Mutating a minibinder against a Lactococcus DUF386 protein

The most distinctive residue of this site was a phenylalanine, its aromatic ring offered by a loop beside one of the target's strands. The target was a DUF386 family protein from an unclassified Lactococcus, possibly a single domain of it, and the binder was 63 residues long. Every structure and every effect on binding was computed rather than measured.

Target sequence: MREQLKMIIDSINQMQRYLGIHPNLDQAIHYLVSTDIQKLGTGKFDIAGEDVFLMIRDAELSKKTSSIFEYHEKYMDIHLMIKGTETSKYGQSVDNSTKSYDEKTDCGSIVSNSMQINSIDEQTFIMYFPDEAHQPDNYFSGSEQVIKAVMKVRLK

Starting binder: MSELEEAVERLMEKAERVDREYREKYGLPVSIIQNEVDEDAPDYRPVGAYIRNGRVYVEVEPA

Here is the predicted structure of the unmutated complex.
Amino acid sequence: MREQLKMIIDSINQMQRYLGIHPNLDQAIHYLVSTDIQKLGTGKFDIAGEDVFLMIRDAELSKKTSSIFEYHEKYMDIHLMIKGTETSKYGQSVDNSTKSYDEKTDCGSIVSNSMQINSIDEQTFIMYFPDEAHQPDNYFSGSEQVIKAVMKVRLK
Amino acid sequence: MSELEEAVERLMEKAERVDREYREKYGLPVSIIQNEVDEDAPDYRPVGAYIRNGRVYVEVEPA
């Protein structure tokens, strides 16, 4: 608990605060600070093999509600907005009896009945660590079509 | 739709309005904190708000 990494939300201009946590995260941060990802276009970009890669995609934000969150066991996520705003939910009181996990995709699902509901704009990033329940791609305002980046960083 | 899903729907409808109201008032991105979805709650209400690190945090509770 005391030394466990937990969800981080901060300004894209403050990414350097998080150097020194893990060498793969350091590589991700250095890339994000030194590269104008707004100019890359959609796609998958390998930064350090399978340990660090960036995915940029068009997304249609959801107006549907759900208590089902996703989580990962091996990778952490860094979520950033290229264009637009999304709402991203962070689940803190999960029901472990609802857990399912696909090792091939490192993607699990779980029900949470607590949440922090975070608006993420073009000046914000959010980091989700392994085992943390999250539900991105929600719509509250602006365009329903956005362009978002997710950096995958292998921690396990 | 389950009782939990209906309760989440009511929470999200209120959260959308809270997000809009506070974002428009302060010109900052908003985080809304709900510690537990109450399946019996007909609504939610803001019970506190603060600004930290360029972000408005609004706590809501079942009403």
């Amino acid at each position: 608990m005391r030394e466990q990494l937990k969800m981080i939300i901060d300004s894209i201009n403050q990414m350097q605060r998080y150097l020194g946590i893990h060498p793969n995260l350091d590589q991700a941060i250095h890339y994000l600070v030194s590269t104008d990802i707004q100019k890359l276009g959609t796609g998958k970009f390998d930064i350090a093999g399978e340990d660090v890669f960036l995915m940029i995609r068009d997304a249609e934000l959801s107006k549907k509600t759900s208590s089902i969150f996703e989580y990962h066991e091996k990778y952490m996520d860094i979520h950033l907005m290229i264009k637009g705003t999304e709402t991203s939910k962070y689940g803190q009181s999960v029901d472990n009896s609802t857990k399912s996990y696909d090792e091939k995709t490192d993607c699990g699902s779980i029900v949470s009945n607590s949440m922090q509901i975070n608006s993420i704009d073009e000046q914000t990033f959010i980091m989700y660590f392994p085992d943390e329940a999250h539900q991105p791609d929600n719509y509250f305002s602006g365009s329903e079509q956005v362009i978002k980046a997710v950096m995958k960083v292998r921690l396990k | 739709m389950s009782e939990l899903e209906e309760a989440v729907e009511r929470l999200m409808e209120k959260a959308e309005r809270v997000d809009r109201e506070y974002r428009e008032k302060y010109g900052l991105p908003v985080s809304i904190i709900q510690n537990e979805v109450d399946e019996d709650a007909p609504d939610y209400r803001p019970v506190g708000a603060y600004i930290r690190n360029g972000r408005v945090y609004v706590e809501v509770e079942p009403a």

At the start, the binder's first helix lay across the target's Thr65 to Ser67 loop, Met115, Ile117 and that phenylalanine, Phe140. The binder's first strand paired, backbone to backbone, with the target strand from Met115 to Ser119. Each candidate was built on the baseline, the best design so far, and compared with it.

Candidate 1. When we put methionine 12 to tyrosine and valine 37 to proline into the binder, predicted affinity fell sharply. Met12, in the helix, had packed against the target's Lys89, Ile117 and Phe140, while Val37, in a loop, had made a backbone hydrogen bond with target Asn113. The variant had no reliable docked position. A rigid ring might not fit where methionine bent, and proline lacks a backbone NH, so either mutation could have been responsible.

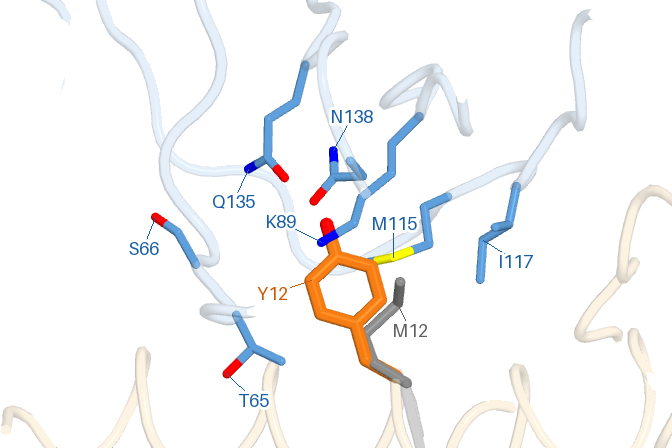
Methionine 12 to tyrosine, laid onto the earlier pose near Lys89, Met115 and Ile117, with the old side chain gray, the new one orange and target residues blue. Each close-up shows one of several predicted models, with close polar atoms joined by dashes; the text goes by what most predictions agree on, which may be fewer bonds.

Candidate 2. Predicted binding after aspartate 19 to leucine was reduced. Leucine still rested on the target's Phe140, as aspartate had, but the binder's Met12, Ala15 and Glu16 all lost touch with the ring. A greasy side chain seems a natural partner for phenylalanine, yet this edge of the interface may have preferred a charged one.

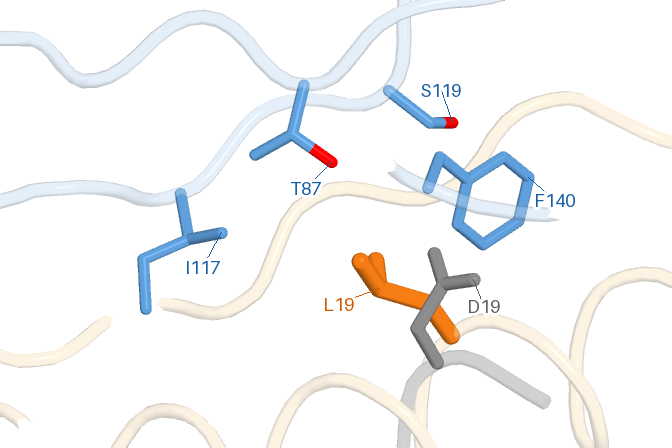
Aspartate 19 to leucine, with the target's Thr87, Ile117, Ser119 and Phe140.

Candidate 3. For glutamate 9 to glycine with alanine 15 to valine, the computed verdict was a badly impaired binder. Glu9 had leaned on target Thr65, which glycine hardly reached, and residue 15 switched from target Phe140 to Ile117. The binder's Arg23 gained the ring as Met12 and Glu16 left it, and its Asn53 lost a hydrogen bond to target Asp10. Glycine and valine both suit a helix less well than what they replaced, so both were suspects.

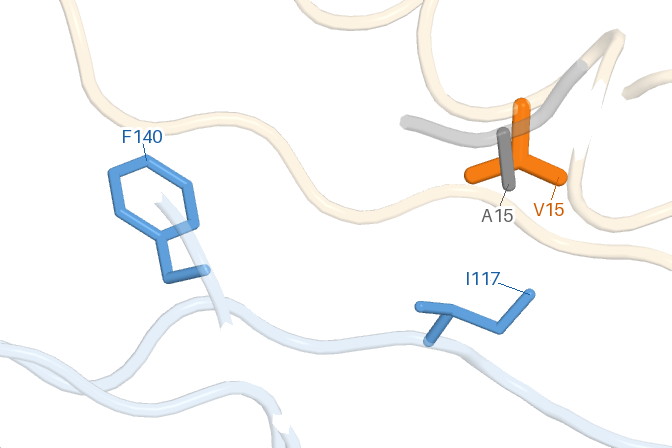
Alanine 15 to valine, with the target's Ile117 and Phe140.

Candidate 4. Changing glutamate 3 to lysine was predicted to make the binder bind more strongly. Neither side chain, near the start of the helix, made lasting contact with the target. Further along, the binder's Arg23 hydrogen-bonded to target Ser119 and packed on Phe140, and its Ile32 settled against Ile117, while Met12, Ala15 and Glu16 left the ring. The charge reversal may have acted indirectly, but the contacts did not show how. Lys3 joined the baseline.

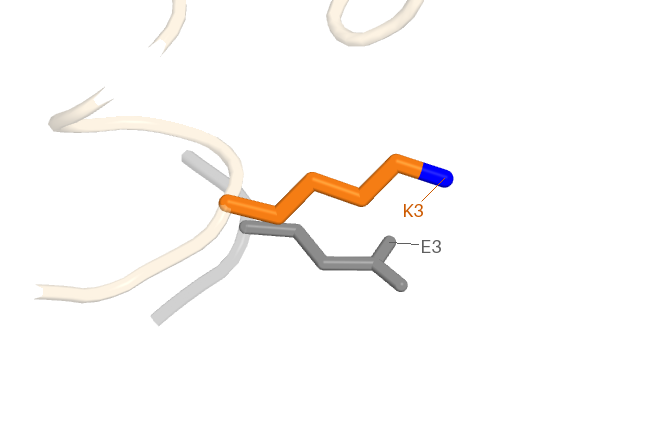
Glutamate 3 to lysine, with no target residue close enough to be drawn.

Candidate 5. When we introduced aspartate 19 to asparagine and valine 30 to leucine, modelled affinity dropped steeply. Asp19 had touched the target's Phe140, and Val30, in the binder's first strand, had hydrogen-bonded through its backbone to target Ser119. No convincing complex emerged. One mutation removed a charge and the other removed a beta-branched side chain, the kind that favors strands, and their effects could not be separated.

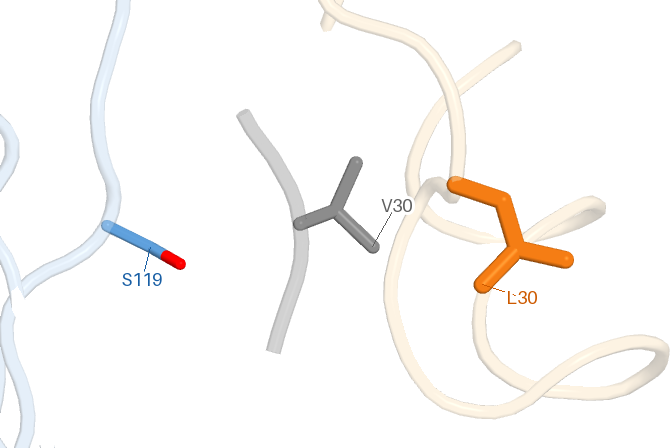
Valine 30 to leucine, laid onto the earlier pose beside the target's Ser119.

Candidate 6. Expected binding after isoleucine 32 to threonine was greatly reduced. Ile32, in the middle of the pairing strand, had both bonded to the backbone of target Ile117 and packed against that residue. With threonine, the binder could not be placed with confidence. Threonine kept the beta branch but was smaller and polar, which suggested that this position needed hydrophobic bulk.

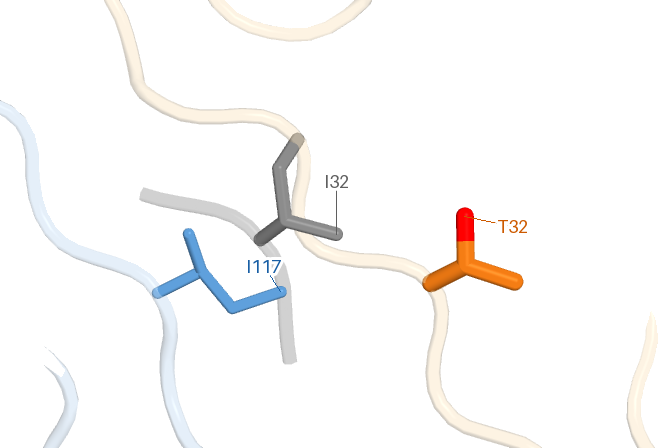
Isoleucine 32 to threonine, laid onto the earlier pose beside the target's Ile117.

Candidate 7. For alanine 15 to leucine with arginine 23 to lysine, the prediction was a severely impaired binder. In this baseline Ala15 only grazed target Ile117, while Arg23 hydrogen-bonded to Ser119 and lay on Phe140. The variant's position on the target was uncertain. Leucine may have crowded the space beneath the helix, or lysine may have been a poor substitute for arginine's flat guanidinium group.

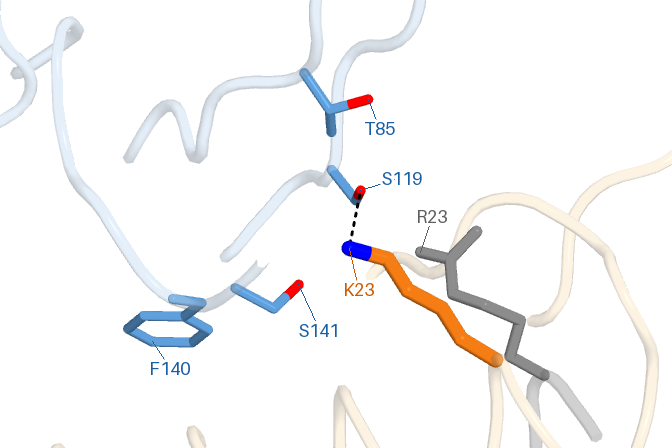
Arginine 23 to lysine, with the target's Thr85, Ser119, Phe140 and Ser141.

Candidate 8. With arginine 55 to methionine, the binder was expected to bind far less strongly. Arg55, in the binder's third strand, had packed on target Ile9 and hydrogen-bonded to the backbone of Ser119. Methionine kept only the packing. Binder Val30 also lost a hydrogen bond to Ser119, and Ile32 its packing on Ile117. New bonds from binder Asp19 to Ser119 and Ser31 to Gln116 did not make up for it. Arginine's polar tip probably secured this end of the strand pair.

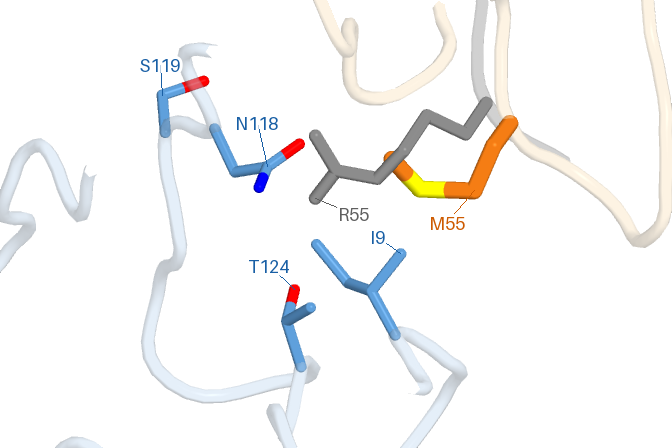
Arginine 55 to methionine, with the target's Ile9, Asn118, Ser119 and Thr124.

Candidate 9. When we changed leucine 4 to glutamine, predicted affinity rose. Leucine had packed against the target's Ser67 and Asn113, whereas glutamine hydrogen-bonded to Asn113. The binder's Met12 and Ala15 returned to Phe140, and its Glu16 formed a salt bridge with target Lys63. Meanwhile Met12 left Ile117, and Arg23 let go of Ser119 and Phe140. An amide plausibly suited these polar loops, though the gain could have come from the wider rearrangement. We carried Gln4 forward.

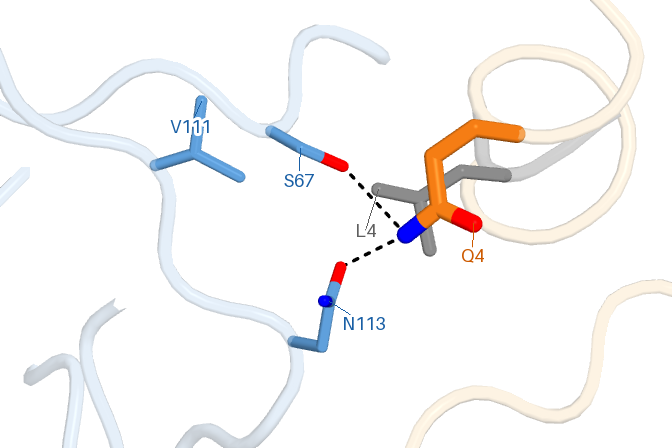
Leucine 4 to glutamine, with the target's Ser67, Val111 and Asn113.

Candidate 10. Modelled binding after valine 8 to glutamine and glutamine 34 to alanine was improved. Val8 had touched target Thr65, while the longer glutamine packed on Ser67 and Met115 and hydrogen-bonded to the backbone of Ser112. Ala34 retained the backbone bond to Met115. The binder's Gln4 traded its Asn113 bond for packing on Val111, Glu5 met Ser67, Met12 regained Ile117, and the Glu16 salt bridge disappeared. Gln8's reach was an appealing explanation, but neither mutation was tested alone. Both entered the baseline.

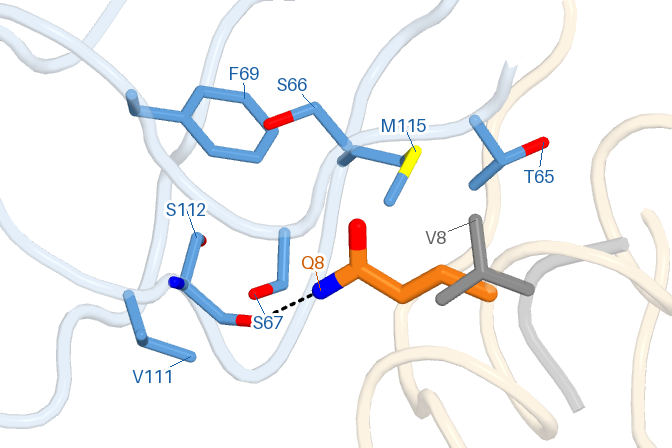
Valine 8 to glutamine, with target residues including Thr65, Ser67, Ser112 and Met115.

Candidate 11. For glutamine 4 to isoleucine, the computed verdict was a roughly equivalent binder. Isoleucine rested on target Val111 just as glutamine had. The binder's Glu5 added contacts with Ser66 and the backbone of Ser67, and its Met12 reached Met115. With the Asn113 bond already gone, position 4 apparently no longer needed an amide. The baseline kept Gln4.

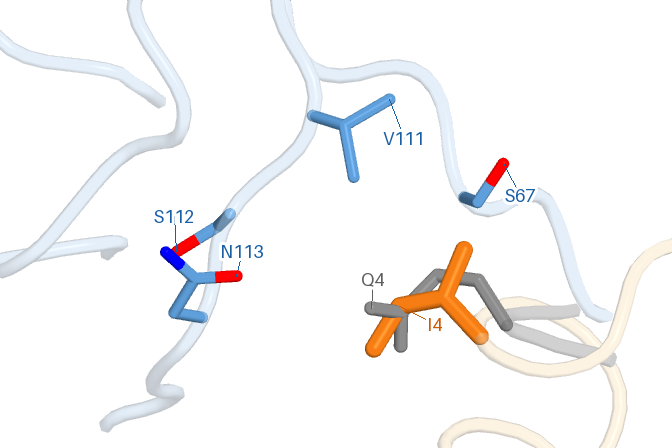
Glutamine 4 to isoleucine, with the target's Ser67, Val111, Ser112 and Asn113.

Candidate 12. Mutating valine 30 to serine was predicted to make the binder bind much less strongly. Val30's hydrogen bonds to target Ser119 came from its backbone, which serine shares, yet no dependable pose was found. The side chain therefore probably mattered indirectly, by holding the binder's strand in shape for pairing.

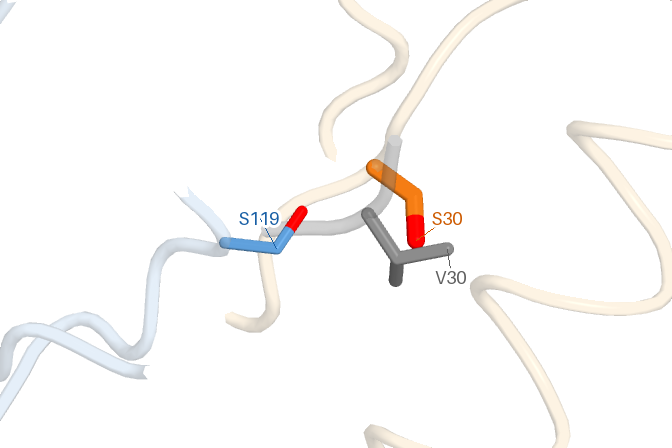
Valine 30 to serine, with the target's Ser119.

Candidate 13. When we put in aspartate 19 to glutamate, expected affinity held about level. Glutamate lay against target Phe140 as aspartate had, and the other contacts were unchanged. Set beside the leucine and asparagine candidates, this suggested that negative charge mattered more here than length. Asp19 stayed.

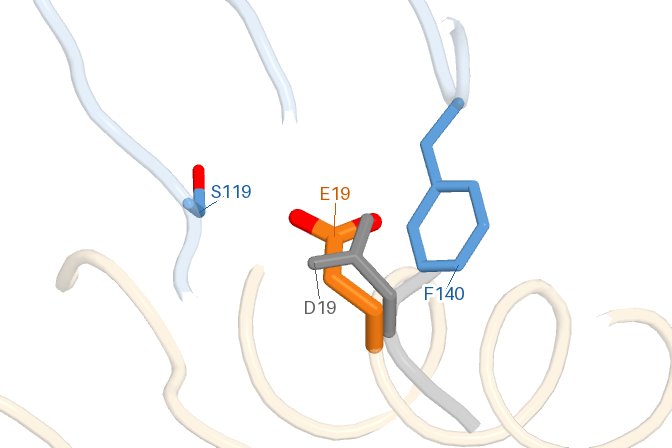
Aspartate 19 to glutamate, with the target's Ser119 and Phe140.

Candidate 14. Predicted binding after glutamate 16 to glutamine and valine 30 to threonine was much reduced. Glu16 had packed on target Phe140, but glutamine only brushed it and Tyr139. Threonine, branched like valine, preserved the bonds to Ser119. The binder's Gln4 lost Val111, Gln8 lost its Ser112 bond and Met12 moved from Lys89 to Thr87, while Glu5 and Val37 gained Ser66 and Ser114. The helix seemed to have shifted, and either mutation might have caused it.

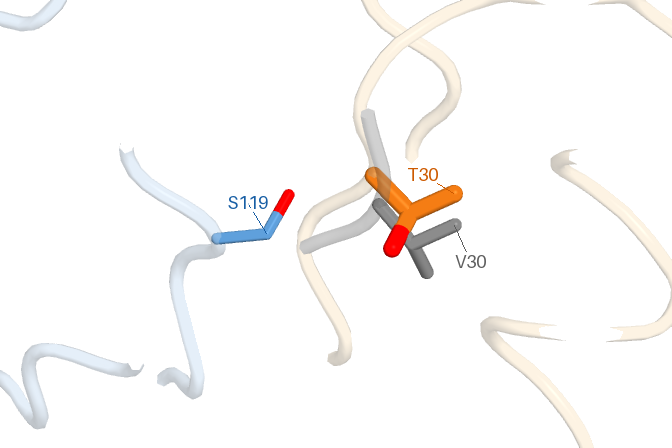
Valine 30 to threonine, with the target's Ser119.

Candidate 15. For alanine 15 to valine, this time alone, the prediction was an impaired binder. Residue 15 again moved from target Phe140 to Ile117. The binder's Arg23 regained Ser119 and Phe140, and Ile32 packed on Ile117, but Gln4, Glu5 and Leu11 lost Val111, Ser67 and Ile117, respectively. The extra bulk may have levered the start of the helix away, in keeping with the earlier candidates that enlarged this residue.

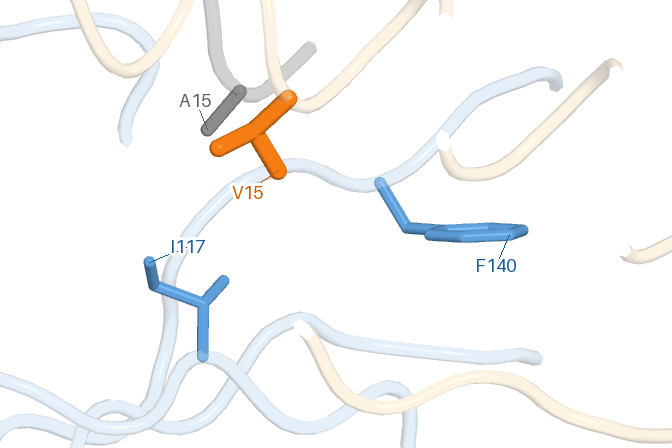
Alanine 15 to valine, with the target's Ile117 and Phe140.

Candidate 16. With isoleucine 33 to asparagine and asparagine 53 to aspartate, the binder was expected to bind about as strongly as before. Ile33 had packed on target Gln116, which asparagine merely skimmed, along with Gln92 and Met115. Asp53 dropped the hydrogen bond to target Asp10, as like charges would suggest. Binder Val30 lost a bond to Ser119, while Gln4 bonded to Asn113 and Ser31 packed on Gln116. The lost contacts were either dispensable or offset, and the baseline stood.

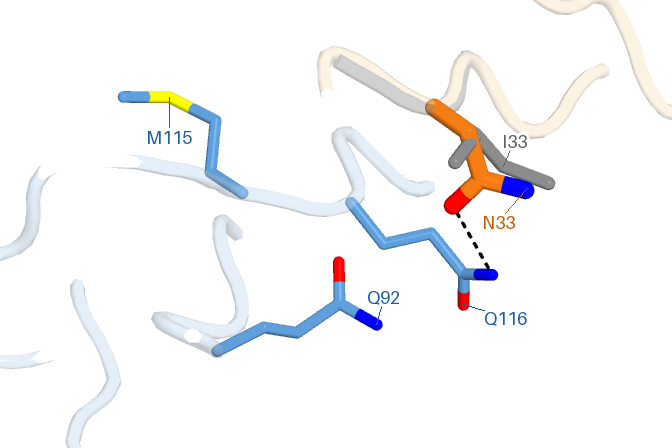
Isoleucine 33 to asparagine, with the target's Gln92, Met115 and Gln116.

The best design overall was candidate 10, carrying glutamate 3 to lysine, leucine 4 to glutamine, valine 8 to glutamine and glutamine 34 to alanine. It was predicted to bind far better than the start, with a confidently modelled interface.

Final binder: MSKQEEAQERLMEKAERVDREYREKYGLPVSIIANEVDEDAPDYRPVGAYIRNGRVYVEVEPA

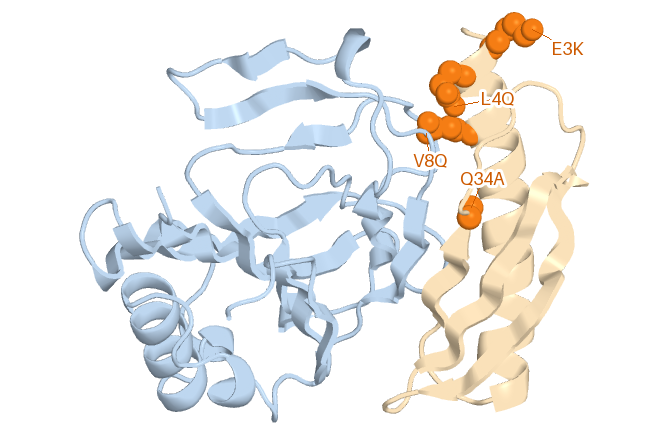
The whole final complex, with the target pale blue, the binder pale orange and the side chains that differ from the start as orange spheres.

So what did this target want? The predictions favored a binder strand paired with target Met115 to Ser119, with valine at binder position 30 and a bulky hydrophobic isoleucine at 32. Position 34 kept its backbone bond with only an alanine. Arginine at 55 appeared to fasten the pairing by reaching the backbone of target Ser119.

Along the binder's helix, they favored Leu11 and the flexible Met12 over target Ile117, with Met12, a small Ala15, Glu16 and an acidic residue 19 gathered around target Phe140. Near the target's polar loops they favored glutamine at 8, which arrived together with Ala34, and glutamine or isoleucine at 4. Lysine at 3 helped without steady contact, and positions 33 and 53 tolerated a joint change.

The predictions argued against small polar side chains at binder positions 30 and 32, extra bulk at 15, leucine at 19, and losing the polar tip of Arg55. Tyrosine at 12, proline at 37 and glycine at 9 deserved caution too, although each was seen only alongside another mutation.